# Side-chain replacements in an antibody Fv against a putative bacterial pterin-4-alpha-carbinolamine dehydratase

The target dehydratase: MKLIDQHCTHGAPALDPATIQTRLLDVPEWQAIDGTIAREFTFANYRATIDFVNAIANMAEAQNHHPEMTVGYRRCTVAYTTHSAGGALSDNDFICAARADAIYVQGPSA

The starting Fv: VH: EVTLKESGPALVKPTQTLTLTCTFSGFSLSTSGLYAGWIRQPPGKALEWLANIFLNDAKNYNPSLKNRLTISKDTSKNQVVLTMTNMDPVDTATYYCARVKNRAFDVWGQGTMVTVSS VL: DIQMTQSPSSLSASVGDRVTITCLASEDVNKSLAWYQQKPGKAPKLLIYAASKLQSGVPSRFSGSGSGTDYTLTISSLQPEDFATYYCQQDISEAETFGGGTKVEIK

The site on the target includes strand residues Arg39, Glu40, Thr42 and Arg75, loop residues Phe43 to Asn45, Tyr73 and Arg74, and a helical stretch bearing Asp101, Tyr104 and Val105. Antibody residues are always marked heavy or light, and unmarked residues belong to the target. Numbering runs sequentially along each chain and follows no antibody convention. Every structure here, and every gain, loss or retention of binding, is computed rather than measured.

1. Is the heavy Ser32Glu/Gly33Lys candidate predicted to bind more tightly than the starting Fv? No, far less tightly. In CDR-H1, heavy Ser32 only grazes Glu29 and Arg39, and heavy Gly33 grazes Arg39, Tyr104 and Val105. With both replaced, the Fv cannot be placed reliably on the target. Long, charged side chains may not fit here, though neither replacement can be blamed alone. The starting Fv remains the current lead.

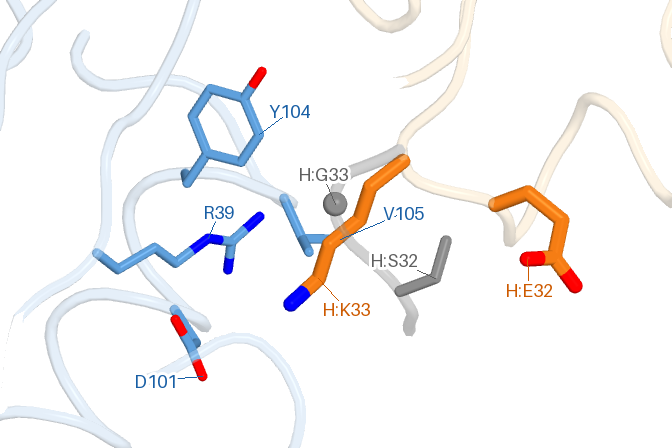
Heavy Ser32Glu/Gly33Lys near Arg39, Asp101, Tyr104 and Val105, with old side chains gray, new ones orange and target residues blue. Here and below, any dashes link polar atoms that lie close in one sampled model; only those that persist from model to model count as bonds in the text.

2. Assume light Ser32Tyr is introduced. Is binding predicted to drop? No, it stays about level. Serine at this CDR-L1 position hydrogen-bonds to Arg75, and tyrosine does the same while also resting against it. Heavy Ser32 gains a hydrogen bond to Arg39, while heavy Arg103 loses its salt bridge to Glu40 and trades Arg75 for Arg74 as a neighbour. These changes may offset one another, and the current lead stands.

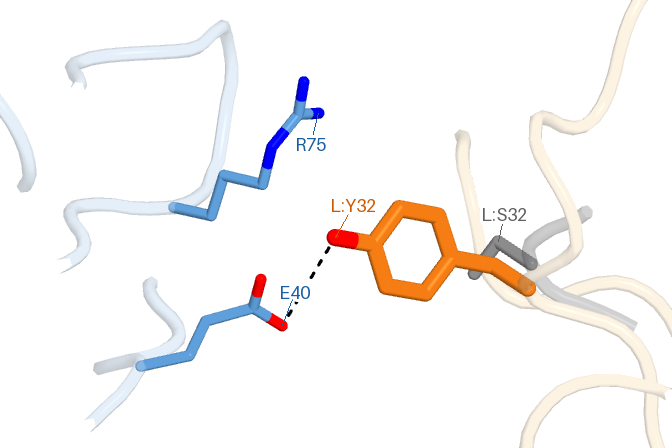
Light Ser32Tyr beside Glu40 and Arg75.

3. True or false: heavy Arg103Asp would cost the Fv some predicted binding. False; binding is roughly retained. This CDR-H3 arginine forms a salt bridge with Glu40 but lies close to the positive Arg75. Aspartate reverses the arrangement, pairing with Arg75 while lying near the negative Glu40, and adds a hydrogen bond to Thr42. Either charge meets one attraction and one repulsion, which plausibly explains the tie. Arginine stays.

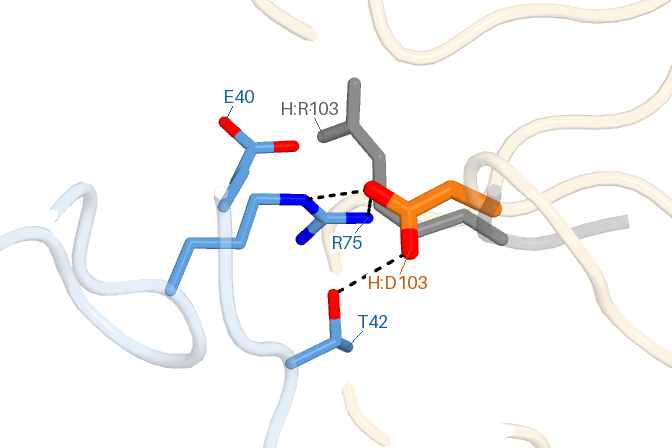
Heavy Arg103Asp with Glu40, Thr42 and Arg75.

4. Does the light Ile92Tyr candidate bind more tightly than the current lead in the prediction? Yes, more tightly. Isoleucine in CDR-L3 only brushes Tyr73, Arg74 and Arg75. Tyrosine lies against Tyr73, and its backbone hydrogen-bonds to Arg74. The broad ring probably supplies packing that isoleucine cannot, and may settle the loop against the target. This candidate becomes the current lead.

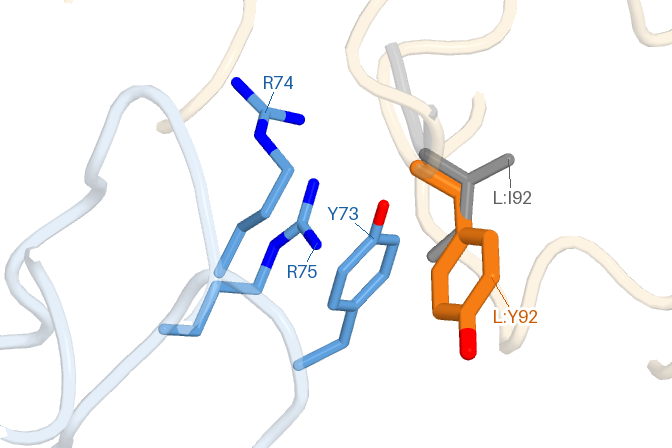
Light Ile92Tyr with Tyr73, Arg74 and Arg75.

5. Suppose light Glu94Leu is made. Is binding expected to fall? Yes, sharply. The CDR-L3 glutamate rests on Asn45 and hydrogen-bonds to Tyr73, whereas the leucine candidate has no dependable bound structure. A leucine side chain cannot accept a hydrogen bond, so the lost polar contact is a likely cause. Glutamate is kept.

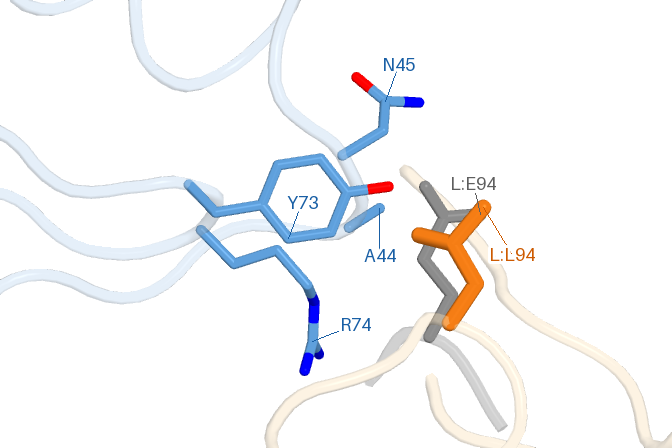
Light Glu94Leu near Ala44, Asn45, Tyr73 and Arg74.

6. True or false: light Asp91Asn would weaken modelled binding. False; it is about the same. In the current lead, this CDR-L3 aspartate forms salt bridges with Arg74 and Arg75. Asparagine gives up both but keeps the hydrogen bond from its backbone to Arg74. The charge therefore seems dispensable, perhaps because water competes for these charged groups. The replacement is not carried forward.

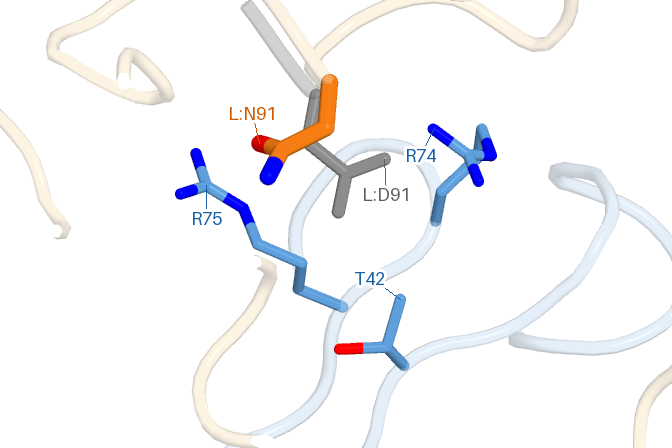
Light Asp91Asn with Thr42, Arg74 and Arg75.

7. Is the heavy Asn56His candidate computed to bind more tightly than the current lead? No, about as tightly. Asparagine in CDR-H2 scarcely reaches Val105 and Gly107. Histidine hydrogen-bonds to both their backbones and packs along Val105, Gln106 and Gly107, while the backbone of heavy Gly33 gains a bond to Tyr104. The contacts do not explain why this brings no gain. Asparagine remains.

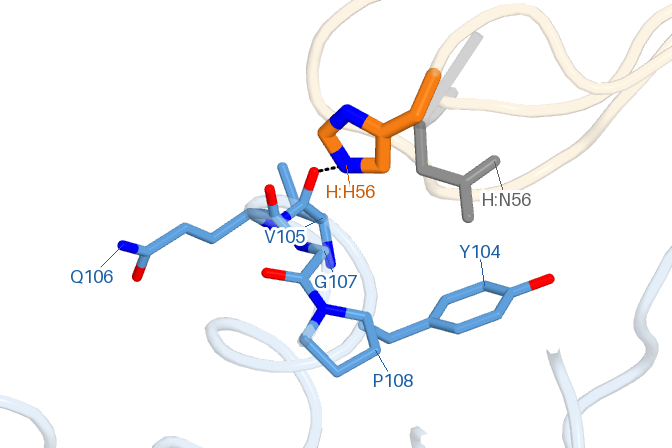
Heavy Asn56His beside the target stretch from Tyr104 to Pro108.

8. Assume heavy Asn60Tyr is introduced. Is binding predicted to drop? Yes, by a wide margin. This CDR-H2 asparagine sits against Ala44 and hydrogen-bonds to its backbone. With tyrosine, no trustworthy placement emerges. A short amide suits a close approach to the target's main chain, and a bulky ring probably cannot fit the same space. The current lead is unchanged.

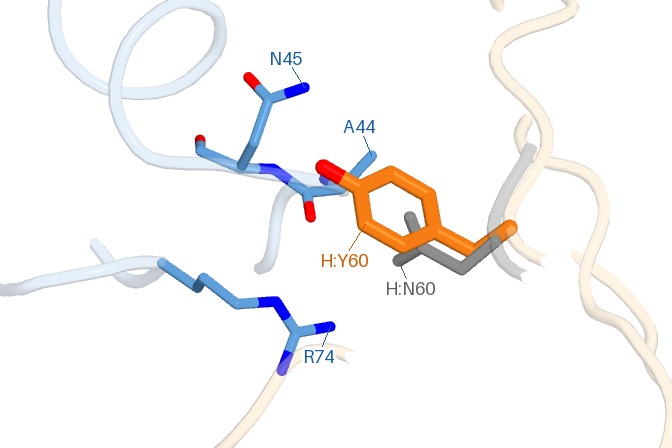
Heavy Asn60Tyr, laid onto the earlier design's pose, near Ala44, Asn45 and Arg74.

9. True or false: heavy Arg103Gln would sacrifice some predicted binding. False; it holds about steady. Glutamine loses both the Glu40 salt bridge and the like-charge encounter with Arg75. It hydrogen-bonds to Arg75 and packs against that residue and Thr42. Positive, negative and neutral side chains all fare alike here, suggesting little preference for charge. Arginine again stays.

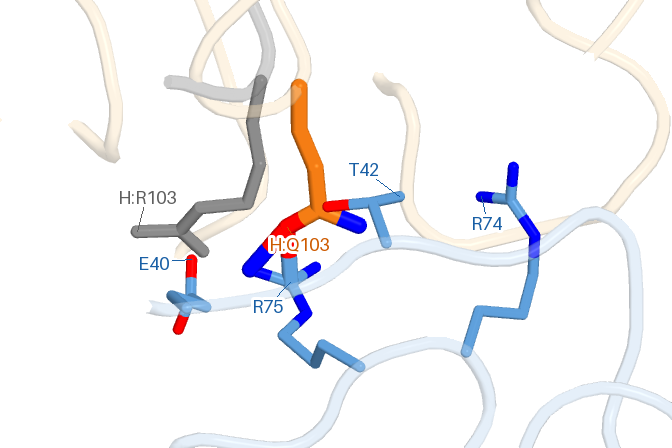
Heavy Arg103Gln with Glu40, Thr42, Arg74 and Arg75.

10. Is the heavy Leu55Val/light Ser32Tyr candidate expected to bind more tightly than the current lead? Yes, more tightly. In CDR-H2, leucine packs against Val105, while the shorter valine meets both Tyr104 and Val105. Light Tyr32 only skims Glu40 and Arg75, without serine's hydrogen bond, and heavy Arg103 again leaves Glu40 and Arg75 for the vicinity of Arg74. The tie in candidate 2 hints that a snugger valine is responsible, but that background differs and valine is never tested alone. Both replacements are carried forward.

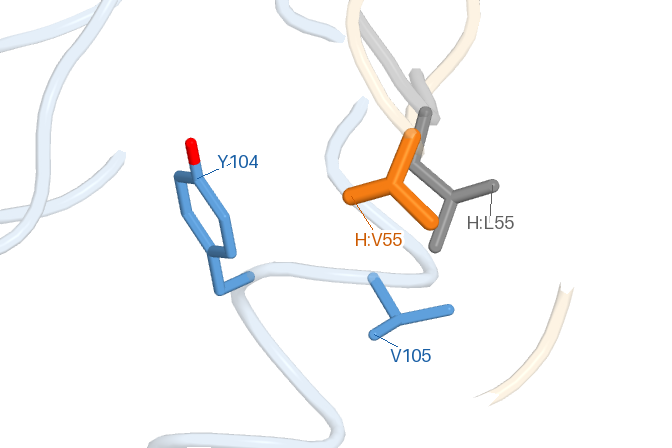
Heavy Leu55Val against Tyr104 and Val105.

11. Suppose heavy Asn60Tyr is made in this new lead. Does predicted binding fall? Yes, steeply again. Asparagine still packs against Ala44 and bonds to its backbone, and tyrosine again leaves the bound arrangement uncertain. The same result in two backgrounds suggests a local requirement, and asparagine is kept.

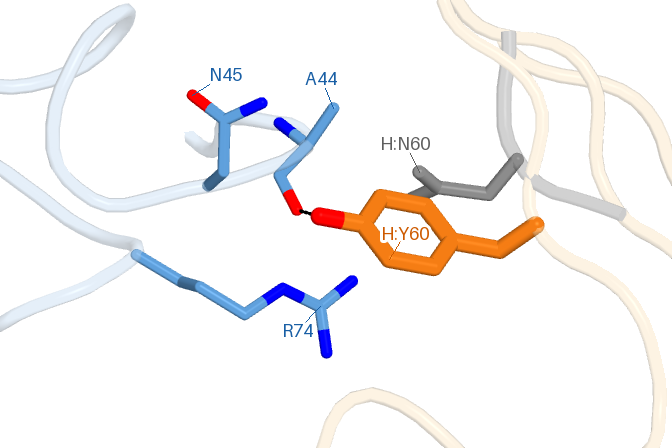
Heavy Asn60Tyr with Ala44, Asn45 and Arg74.

12. True or false: heavy Tyr35Ile would cost the Fv some computed binding. False; it gains binding. Both side chains at this CDR-H1 position rest on Thr42, so the contacts alone do not explain the gain. A compact, branched hydrophobic group may fit the threonine better than a long ring does. Isoleucine joins the current lead.

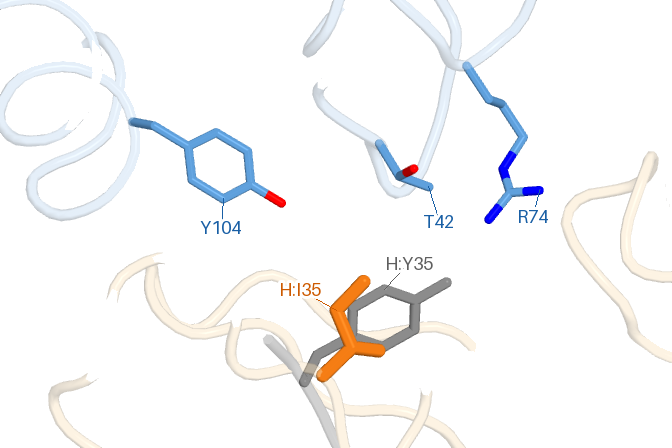
Heavy Tyr35Ile near Thr42, Arg74 and Tyr104.

13. Is the heavy Ser32Asn candidate modelled to bind more tightly than the current lead? No, about equally. Serine now hydrogen-bonds to Arg39 through both backbone and side chain. Asparagine keeps only the side-chain bond, but adds one to the backbone of Asp101 and packs against Asp101 and Val105. Heavy Asn56 also gains contacts with Tyr104 and Val105. The exchange appears to be even, and serine stays.

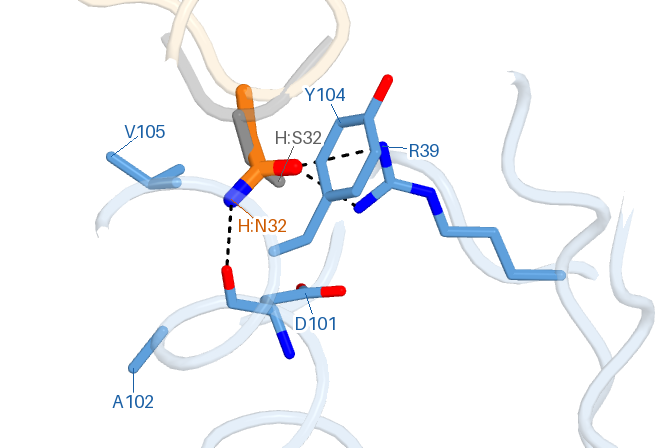
Heavy Ser32Asn with Arg39, Asp101, Tyr104 and Val105.

14. Assume heavy Gly33Pro/light Tyr32Lys is introduced. Is binding predicted to drop? Yes, greatly. Glycine only grazes Glu29 and Arg39, and proline gains packing against Val105, but heavy Ser32 loses both bonds to Arg39 and heavy Ile35 leaves Thr42. Light Tyr32, which hydrogen-bonds to Arg75 in the current lead, gives way to a positive charge beside that arginine. Loop distortion and repulsion are both plausible, and their shares cannot be separated. Neither replacement is kept.

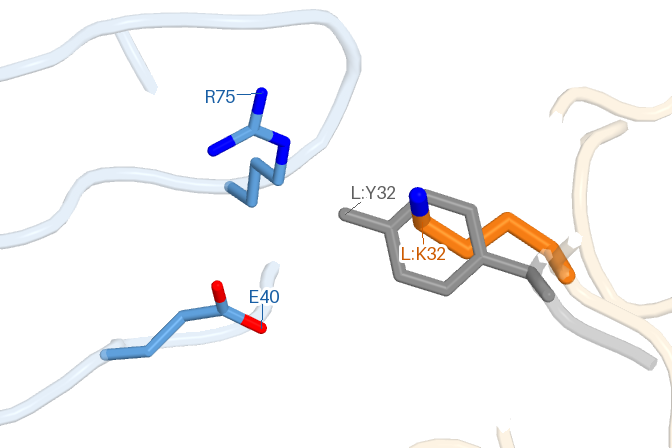
Light Tyr32Lys beside Glu40 and Arg75.

15. True or false: heavy Gly33Tyr would reduce expected binding. True; some binding is lost. Tyrosine packs against Glu29, Asp101 and Val105, well beyond glycine's faint touch, and light Asp91 regains a salt bridge with Arg74. Yet heavy Ser32 again loses its bonds to Arg39, and heavy Ile35 its contact with Thr42. All three candidates that replace this glycine fare worse, suggesting that it lets CDR-H1 seat the neighbouring residues. Glycine remains.

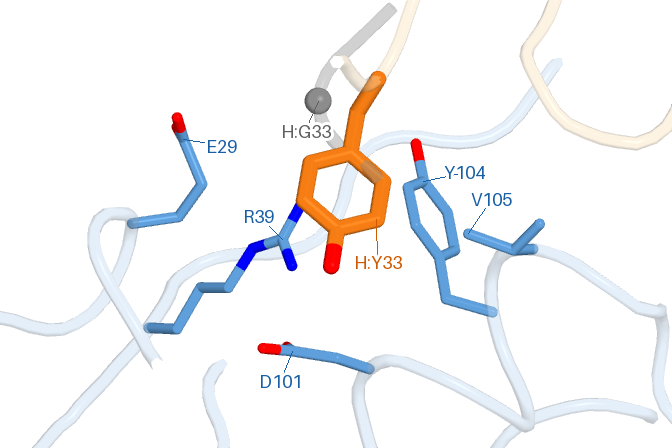
Heavy Gly33Tyr among Glu29, Arg39, Asp101, Tyr104 and Val105.

16. Is the heavy Ile35Glu candidate predicted to bind more tightly than the current lead? No, less tightly. Isoleucine rests on Thr42, whereas glutamate finds no lasting partner. Heavy Phe54 also loses Thr42 and heavy Ser32 loses its Arg39 bonds, although light Asp91 pairs with Arg74. A carboxylate is costly to remove from water and probably suits this packing position poorly. Isoleucine is kept.

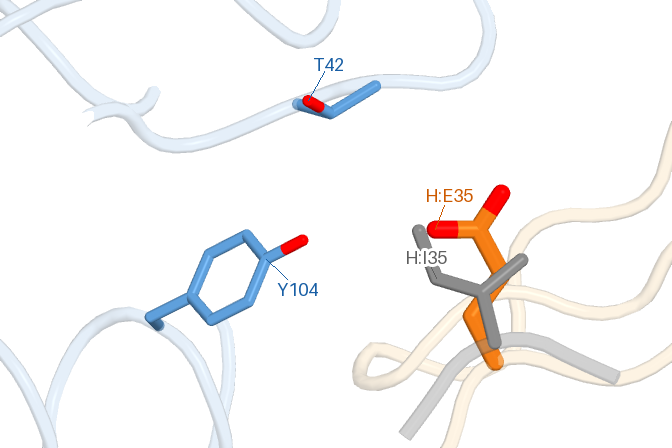
Heavy Ile35Glu near Thr42 and Tyr104.

17. Suppose heavy Ser32Thr/light Glu94Asp is made. Is binding expected to drop? Yes, it drops. Threonine keeps both bonds to Arg39 and adds packing there, while aspartate keeps glutamate's contacts with Asn45 and Tyr73. Heavy Asn56 and light Asp91 even gain interactions, so the contacts do not account for the loss. Strain from a shorter acid or an added methyl group is possible, but neither replacement is tested alone. The current lead stands.

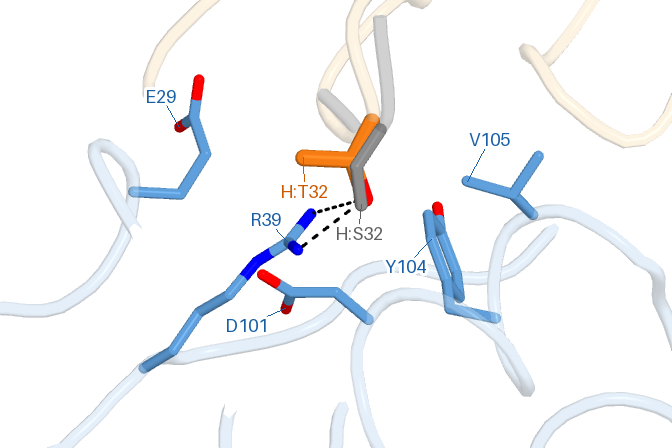
Heavy Ser32Thr with Glu29, Arg39, Asp101, Tyr104 and Val105.

The best design overall is candidate 12, which carries heavy Tyr35Ile/Leu55Val and light Ser32Tyr/Ile92Tyr. Its interface is modelled with confidence, and it is predicted to bind far better than the starting Fv.

Its sequence: VH: EVTLKESGPALVKPTQTLTLTCTFSGFSLSTSGLIAGWIRQPPGKALEWLANIFVNDAKNYNPSLKNRLTISKDTSKNQVVLTMTNMDPVDTATYYCARVKNRAFDVWGQGTMVTVSS VL: DIQMTQSPSSLSASVGDRVTITCLASEDVNKYLAWYQQKPGKAPKLLIYAASKLQSGVPSRFSGSGSGTDYTLTISSLQPEDFATYYCQQDYSEAETFGGGTKVEIK

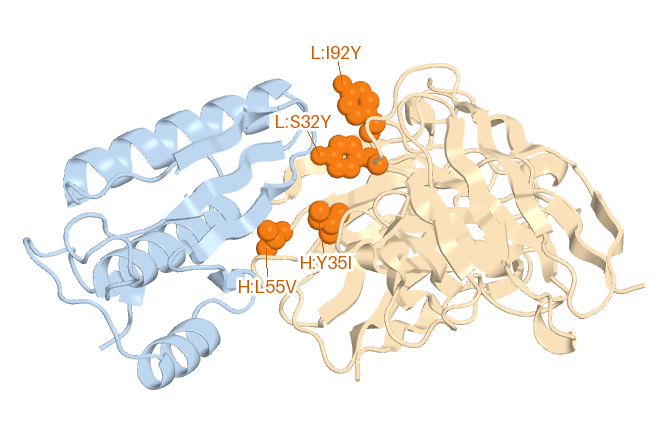
The whole final complex, with the target pale blue, the Fv pale orange and side chains that differ from the start as orange spheres.

On the heavy chain, the predictions favor compact hydrophobic side chains, with heavy Ile35 on Thr42 and, less certainly, heavy Val55 on Tyr104 and Val105. Heavy Phe54, which is never varied, covers Thr42 to Ala44. They also favor small polar residues for close hydrogen bonds: serine or asparagine at heavy 32 for Arg39, and asparagine at heavy 60 for the Ala44 backbone. Heavy 33 is best left as glycine.

On the light chain, they favor tyrosine at light 92 against Tyr73 and glutamate at light 94 reaching Asn45 and Tyr73, while the backbone of light 91 to 93 holds Arg74. Serine or tyrosine serves at light 32. Charge at light 91 and heavy 103 appears to matter little.

The predictions argue against bulk at heavy 33 or 60, an acid at heavy 35 and leucine at light 94, and possibly against a positive charge at light 32. Extra contacts alone do not ensure better predicted binding, particularly when they displace those at Arg39 and Thr42.